# Reading a nanobody interface on pyrimidine/purine nucleoside phosphorylase

The target, pyrimidine/purine nucleoside phosphorylase from Pseudomonadota: MTEKALIEGVSVAKEANVYFGGKCVSHGITLADGSRKSVGVIMPATLTFTTGAPEVMEIVAGACSVRMGGEAEWRNFEAGQTFNVAGSSSFDIQVVGSPMHYVCHFG

The starting nanobody: QVQLVESGGGLVQAGGSLRLSCAASGIDIDNFRMAWYRQDPGKQRALVARINNASSIKYDDSVKGRFTISRDNAKNTVHLQMNSLKPEDTAVYYCNAFQHDRALDYWGQGTQVTVSS

Here is the predicted structure of the unmutated complex.
Amino acid sequence: MTEKALIEGVSVAKEANVYFGGKCVSHGITLADGSRKSVGVIMPATLTFTTGAPEVMEIVAGACSVRMGGEAEWRNFEAGQTFNVAGSSSFDIQVVGSPMHYVCHFG
Amino acid sequence: QVQLVESGGGLVQAGGSLRLSCAASGIDIDNFRMAWYRQDPGKQRALVARINNASSIKYDDSVKGRFTISRDNAKNTVHLQMNSLKPEDTAVYYCNAFQHDRALDYWGQGTQVTVSS
């Protein structure tokens, strides 16, 4: 996956998605080809997400630990890394100290 | 298992009021954009009102000043207070819970609202 500092040529939803009382905040974006992503920040917290569609989480800044639903082991991820989550599944994500910045790719 | 169950619909005379309720189970509505949609026969569902968890509310222009959406996170319910009802408000009303980042989009089965003249 090619890392870039900018995603260019997109439409940005002005109203943010706010989750877990503000611990996770993102904006939806739509690319020129009509595909959708989100760009967001997770503040220090441990959160549980349920997935509908498969997704690839790209870590842009900061770090996190992730545990997939049904598994006991946590895996660590840092800027430049990604993790995949199956659709109709779940994951726990833990951010400690500093905010973690991400791009969520659907599909 | 996620369920959204609407209640409070029915038959009412023009000028009357109804209060729709949506009880959610299997999700925490605090993490969803909650909305009410309406559907007329043969048409696509249309947004009536929505509320996100940052207290941002939007209404379709036709219901502004007459309908009020609210959420009760402690009871995991969303309401639509419908005042000054008109015959054109007759439709099936659906509760919707949406979460963009996880591509989650849940719908209730709908409740009929019928406003007689």

The site consists of target strands and neighboring loops, with aromatic residues (Tyr19, Phe20, Phe49, Phe106), hydroxyls (Ser26, Ser38, Thr50) and acids (Glu15, Glu55). All three binder loops, CDR1 to CDR3, reach it. Numbering is sequential along each chain, not by an antibody scheme.

Every structure and outcome here is a computed prediction, untested by experiment. Each mutant is compared with the baseline, the best design so far.

## 1. Asp101Thr/Leu104Ile

What happens when two CDR3 residues become beta-branched?

Prediction: binding is greatly reduced. In the baseline, Asp101 hydrogen-bonds to target Ser26, Ser38 and Tyr102, while Leu104 rests on target Thr50 and Gly52. Threonine removes the charge and isoleucine alters the shape, but the mutant has no reliable pose, and either could be responsible.

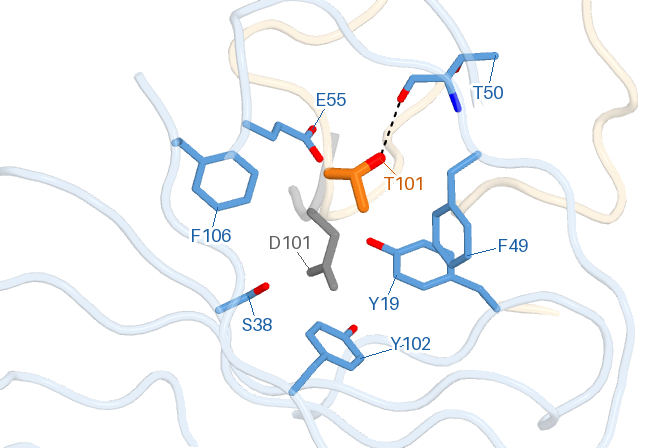
Asp101Thr near target Tyr19, Ser38 and Tyr102, with the old side chain gray, the new one orange and target residues blue. These views use one predicted model apiece and draw its polar contacts as dashes; the text goes by what most predictions agree on, which may be fewer bonds.

## 2. Asp101Phe/Ala103Phe

How does CDR3 fare with two aromatic rings added?

Prediction: binding is much weaker. Phe101 cannot make aspartate's side-chain hydrogen bonds, and Phe103 adds bulk where alanine met target Ala53. Losing the polar contacts is a plausible cause, though the mutant cannot be placed confidently.

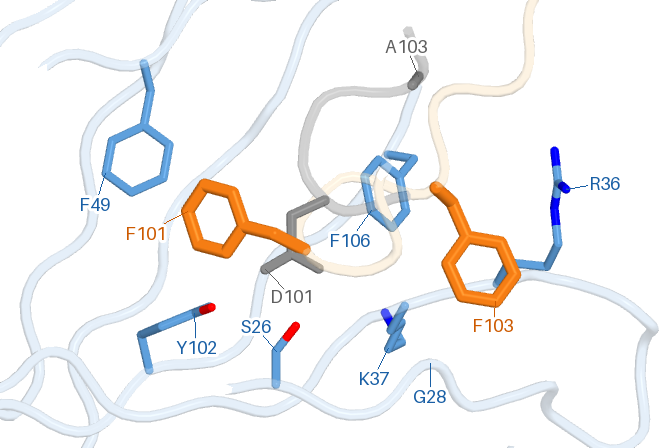
Asp101Phe/Ala103Phe near target Ser26, Arg36 and Phe106.

## 3. Ala103Met/Leu104Ser

What if hydrophobic bulk moves one position along CDR3?

Prediction: the pair impairs binding. Serine offers little surface to replace leucine against target Thr50 and Gly52, and methionine may not compensate. No dependable pose is available to check this.

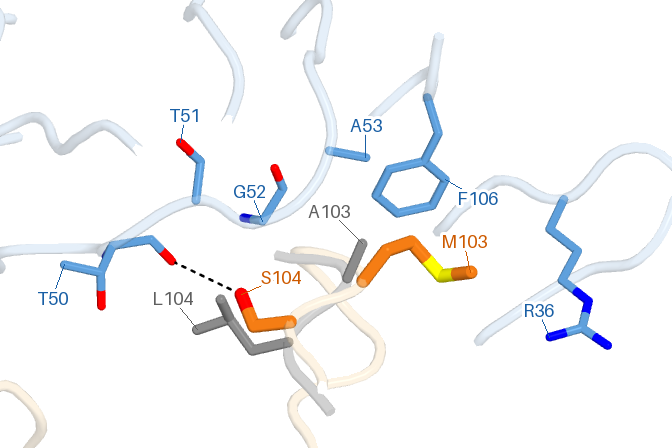
Ala103Met/Leu104Ser near target Thr50, Gly52 and Ala53.

## 4. Asn53Arg/His100Val

What follows from a longer residue in CDR2 and a smaller one in CDR3?

Prediction: binding is sharply reduced. Binder Asn53 hydrogen-bonds to the backbone of target Val18, and His100 lies against target Phe106. Arginine may be too long for the first role and valine too short for the second, but the mutant's placement is uncertain.

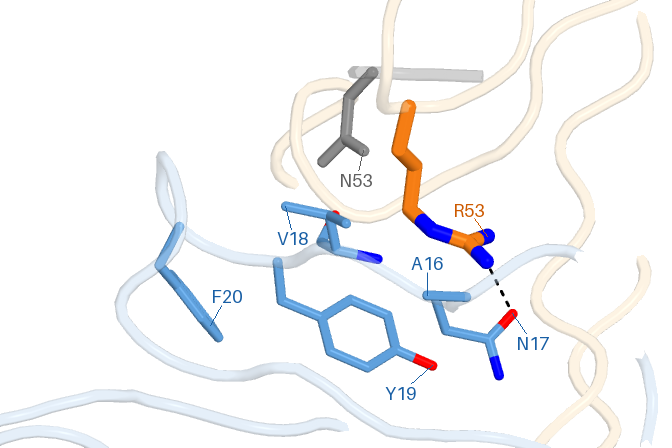
Asn53Arg beside target Asn17, Val18 and Tyr19.

## 5. Asp101Arg/Ala103Ser/Leu104Ser

How does a charge reversal combine with two serines?

Prediction: binding is far weaker, with no trustworthy pose. Arginine cannot accept hydrogen bonds from the target's hydroxyls as aspartate does, and the serines replace two nonpolar contacts. The three effects cannot be separated.

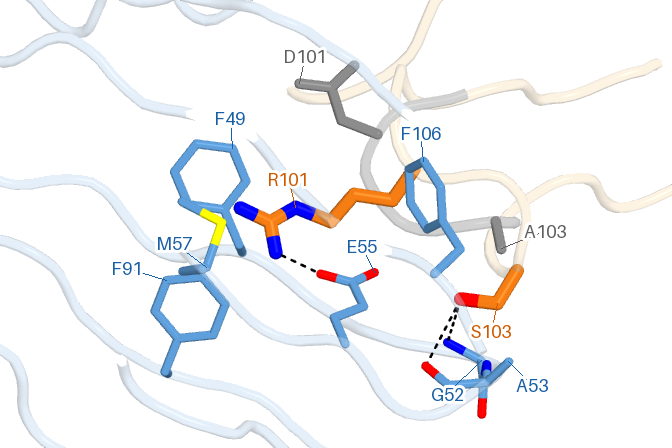
Asp101Arg/Ala103Ser near target Phe49, Glu55 and Phe106.

## 6. Asp101Glu

Does one extra methylene in CDR3 matter?

Prediction: binding is improved, and this mutant becomes the baseline. Glu101 keeps the hydrogen bonds to target Ser26 and Ser38, drops Tyr102, and adds bonds to Asn17 and Tyr19. It also packs against target Phe106 and bonds to Arg36 through its backbone.

The pose shifts: binder Asp30 replaces Asn31 in bonding to the backbone of target Phe20, and binder Arg50 and Asn52 release target Glu15. The longer acid's wider network seems to outweigh these losses.

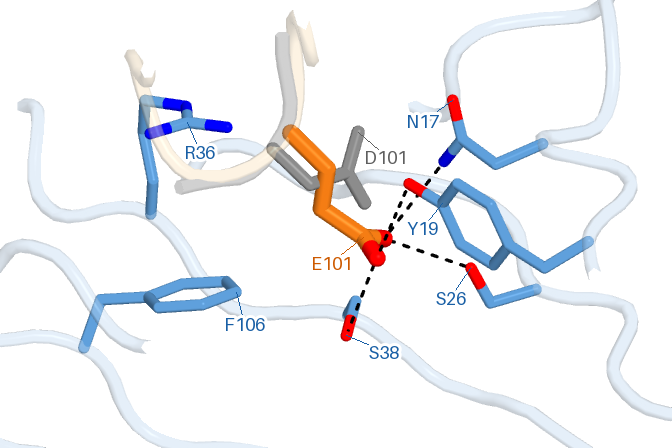
Asp101Glu among target Asn17, Tyr19, Ser26 and Ser38, with the old binder overlaid on the new pose.

## 7. Asn52Ser/Asn53Thr/His100Arg

What do two small hydroxyl residues in CDR2 and a CDR3 arginine do?

Prediction: binding is stronger, and all three changes carry forward. Binder Thr53 hydrogen-bonds to the backbone of target Val18 while staying against Tyr19. Arg100 bonds to target Asn17, whereas histidine only grazed Arg36. Position 52 has no consistent contact before or after.

In CDR1, Asn31 gains a bond to the backbone of target Thr48, while Asp30 loses its backbone bond. The new hydrogen bonds may explain the gain, but no single change can be credited here.

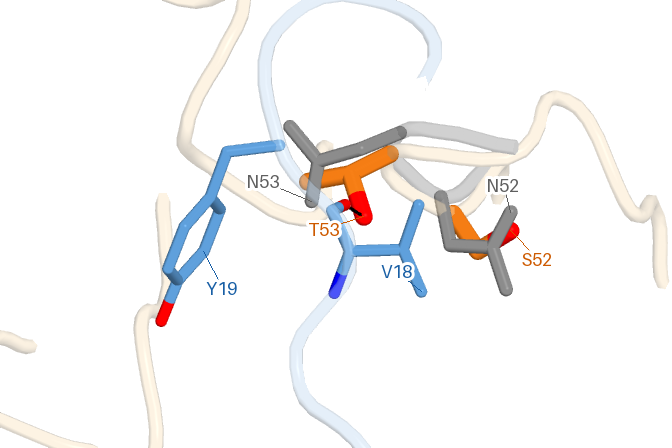
Asn52Ser/Asn53Thr near target Val18 and Tyr19.

## 8. Leu104Ser

What does this CDR3 serine do on its own?

Prediction: binding is drastically reduced, and the pose becomes unreliable. Leu104's packing on target Thr50 looks modest, yet leucine evidently matters, perhaps also by supporting the loop's shape. This change may have contributed to the losses in mutants 3 and 5.

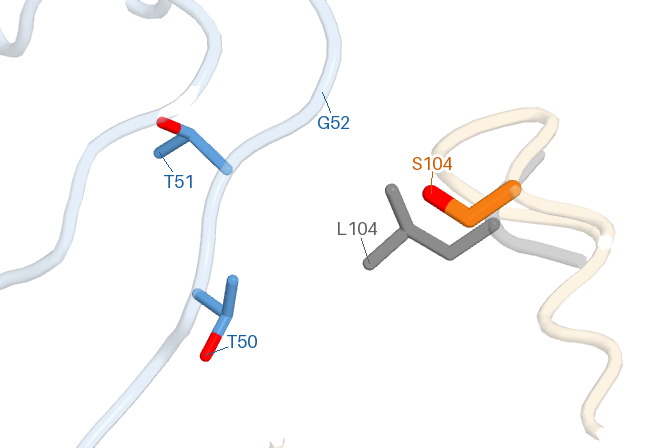
Leu104Ser beside target Thr50, Thr51 and Gly52.

## 9. Gly26Arg

What does a long, charged side chain do in CDR1?

Prediction: binding is essentially unchanged, so the baseline stays. Like glycine, binder Arg26 only brushes target Thr50, and it probably remains largely in solvent. Binder Arg102 loses contact with target Phe49 at no evident cost.

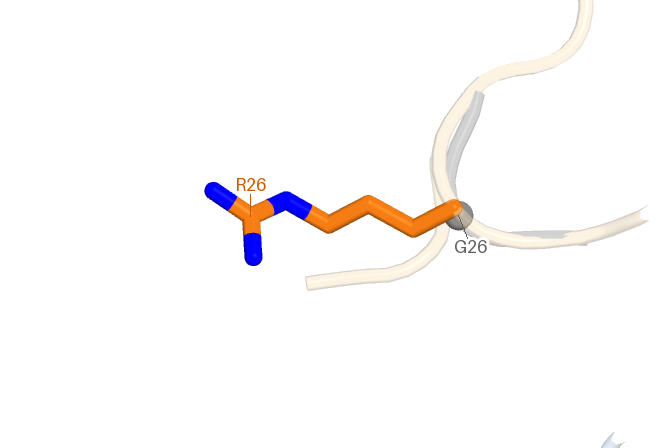
Gly26Arg, with no target residue close enough to be drawn.

## 10. Thr53Lys

How does lysine compare with threonine in CDR2?

Prediction: the change severely impairs binding. Lys53 bonds to target Asn17 but abandons the Val18 backbone and Tyr19. Binder Ile27 and Asn31 also lose contacts with target Thr50, Phe20 and Thr48, and new hydrogen bonds elsewhere do not compensate. Together with mutant 4, this suggests that long, basic residues fit poorly here.

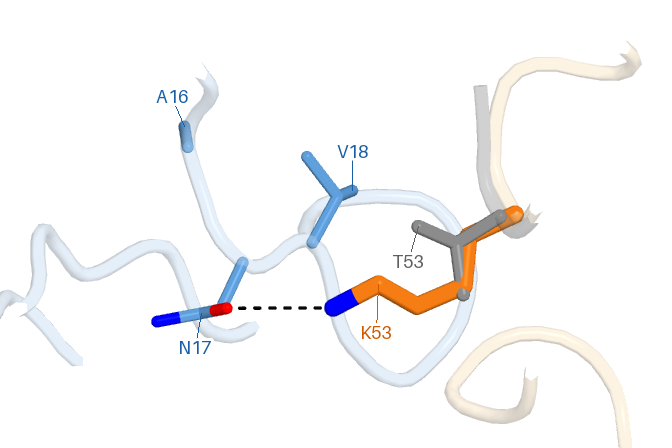
Thr53Lys near target Ala16, Asn17 and Val18, with the old binder overlaid on the new pose.

## 11. Asp30Glu/Arg100His/Glu101Asp

What if two original CDR3 residues return alongside a longer CDR1 acid?

Prediction: binding is about the same, and the baseline is kept. Asp101 bonds to target Asn17, Ser26, Ser38 and Tyr102, while binder His100 and Glu30 make only glancing contacts. The pose shifts, costing CDR1 several contacts, but binder Ser52 gains a bond to target Glu15 and Asn31 one to the Phe20 backbone. These exchanges may roughly cancel.

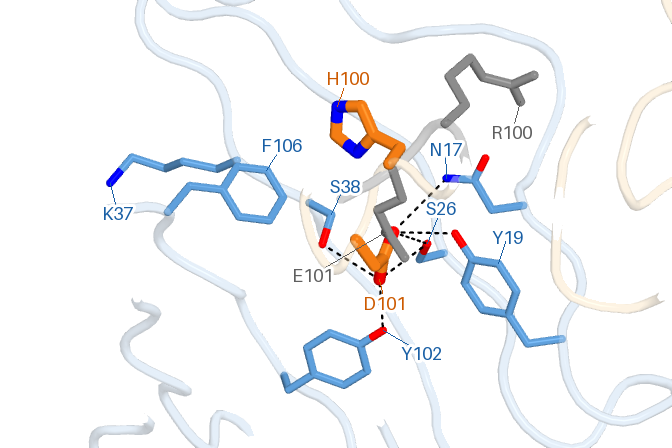
Arg100His/Glu101Asp among target Asn17, Tyr19, Ser26 and Ser38.

## 12. Gly26Val

How does a branched residue fare in place of this CDR1 glycine?

Prediction: binding is weaker. Val26 makes no lasting contact, and binder Arg102 loses its packing on target Phe49 and Phe106. Since arginine is tolerated at 26, size is an unlikely cause. Branching next to the backbone may instead strain the loop.

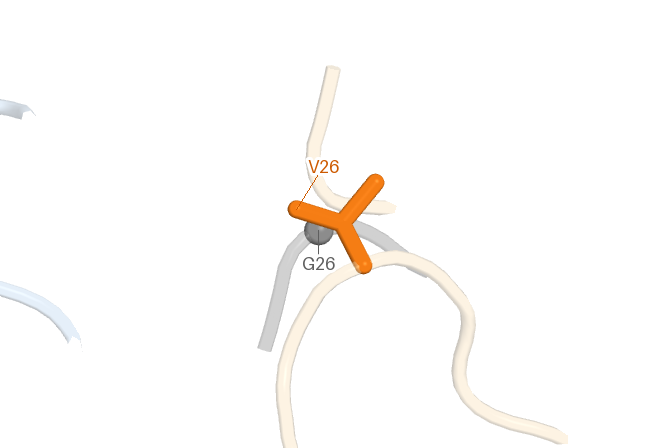
Gly26Val, with no target residue within drawing range.

## 13. Asp30Ser/Ser52Phe/Arg100His

What comes of making one change in each loop?

Prediction: binding is greatly reduced. The changes affect Asp30, which lies against target Phe20, and Arg100, which bonds to target Asn17, and they put a ring where Ser52 made no regular contact. Without a credible pose, the cause remains open.

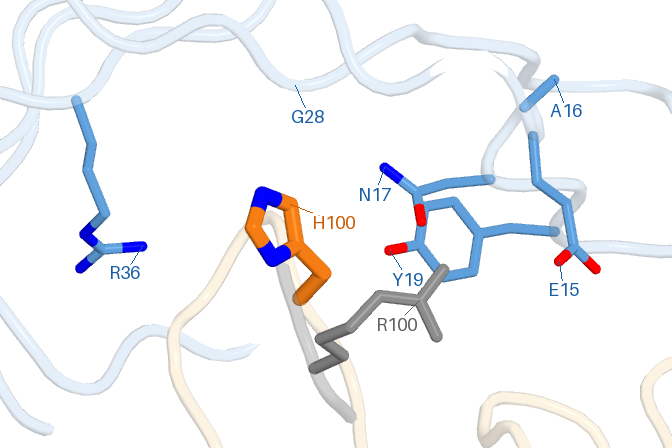
Arg100His near target Asn17, Tyr19 and Arg36.

## 14. Asp28Leu/Ala103Phe

What is the effect of hydrophobic side chains in CDR1 and CDR3?

Prediction: the pair improves binding and enters the baseline. Leu28 keeps aspartate's contact with target Phe20 and adds Thr48, and leucine is a more natural neighbor for an aromatic ring. Phe103 packs against target Arg36, where alanine had no stable contact. Either or both may supply the gain. Phe103 also appears in mutant 2, which points toward Phe101 as the problem there, although the backgrounds differ.

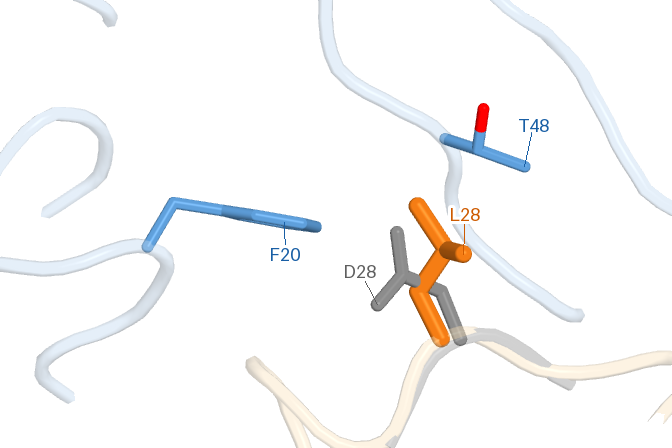
Asp28Leu beside target Phe20 and Thr48.

## 15. Leu28Asp/Asp30Glu/Glu101Asp

How does this combination of three acids compare?

Prediction: binding is reduced, so the baseline stands. Asp28 loses leucine's packing on target Phe20 and Thr48. Asp101 retains target Asn17 and Phe106 but loses the bonds to Tyr19, Ser26, Ser38 and Arg36. In the shifted pose, new bonds, including binder Glu30 to the target Gly21 backbone, apparently fall short of replacing them.

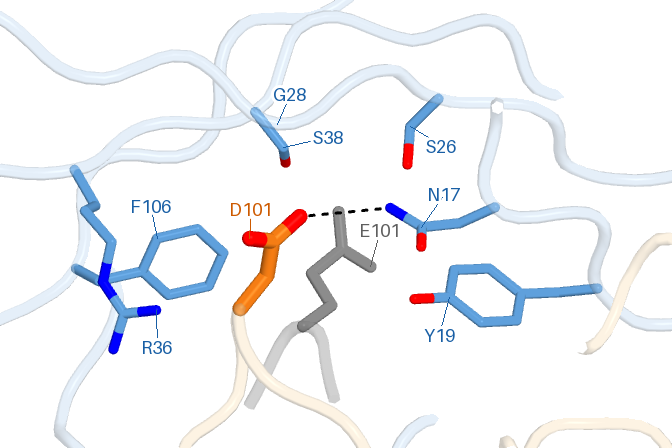
Glu101Asp among target Asn17, Tyr19, Ser26 and Ser38.

## 16. Arg100His

What does restoring this CDR3 histidine do alone?

Prediction: binding is weaker, and arginine stays. Histidine loses the hydrogen bond to target Asn17 and merely skims Arg36. Arginine's reach probably helps in this pose, although mutant 11 shows that histidine can be accommodated alongside other changes.

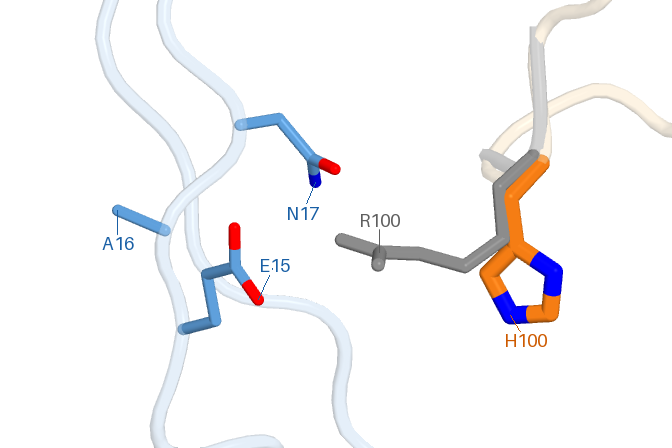
Arg100His near target Glu15, Ala16 and Asn17.

## The resulting design

The best design overall is mutant 14: QVQLVESGGGLVQAGGSLRLSCAASGILIDNFRMAWYRQDPGKQRALVARISTASSIKYDDSVKGRFTISRDNAKNTVHLQMNSLKPEDTAVYYCNAFQRERFLDYWGQGTQVTVSS

It carries Asp28Leu/Asn52Ser/Asn53Thr/His100Arg/Asp101Glu/Ala103Phe. Its predicted binding is much stronger than the starting nanobody's, and the modelled interface is moderately confident.

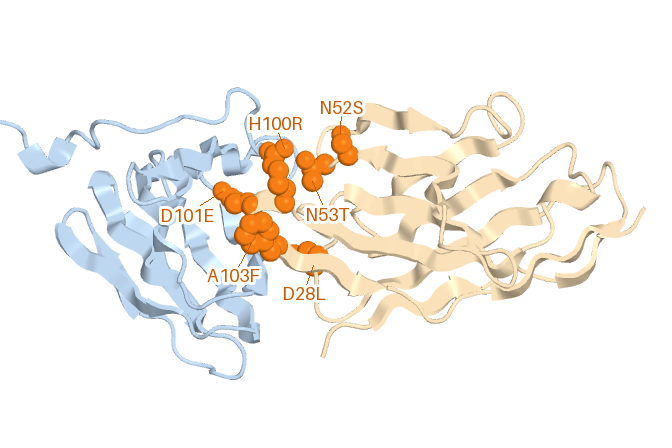
The final complex, with the target pale blue, the binder pale orange and side chains that differ from the start as orange spheres.

## What this target wants from a binder

In CDR3, the predictions favor an acid at 101, preferably glutamate, bonding to target Asn17, Tyr19, Ser26 and Ser38. They also favor arginine at 100 to reach target Asn17, and leucine at 104 against target Thr50. Binder Arg102 forms a salt bridge with target Glu55 and packs on Phe49 and Phe106, though it is never varied.

In CDR2, a compact polar residue such as Thr53 suits the target's Val18 backbone. In CDR1, Ile27, Asp30 and Asn31 cover target Tyr19, Phe20, Thr48 and Thr50. Hydrophobic Leu28 and Phe103 are favored as a pair, packing on target Phe20, Thr48 and Arg36.

The predictions argue against serine at binder position 104, lysine at 53 and valine at 26. Non-acidic residues at 101 and arginine at 53 also look unfavorable, though they are tested only in combinations.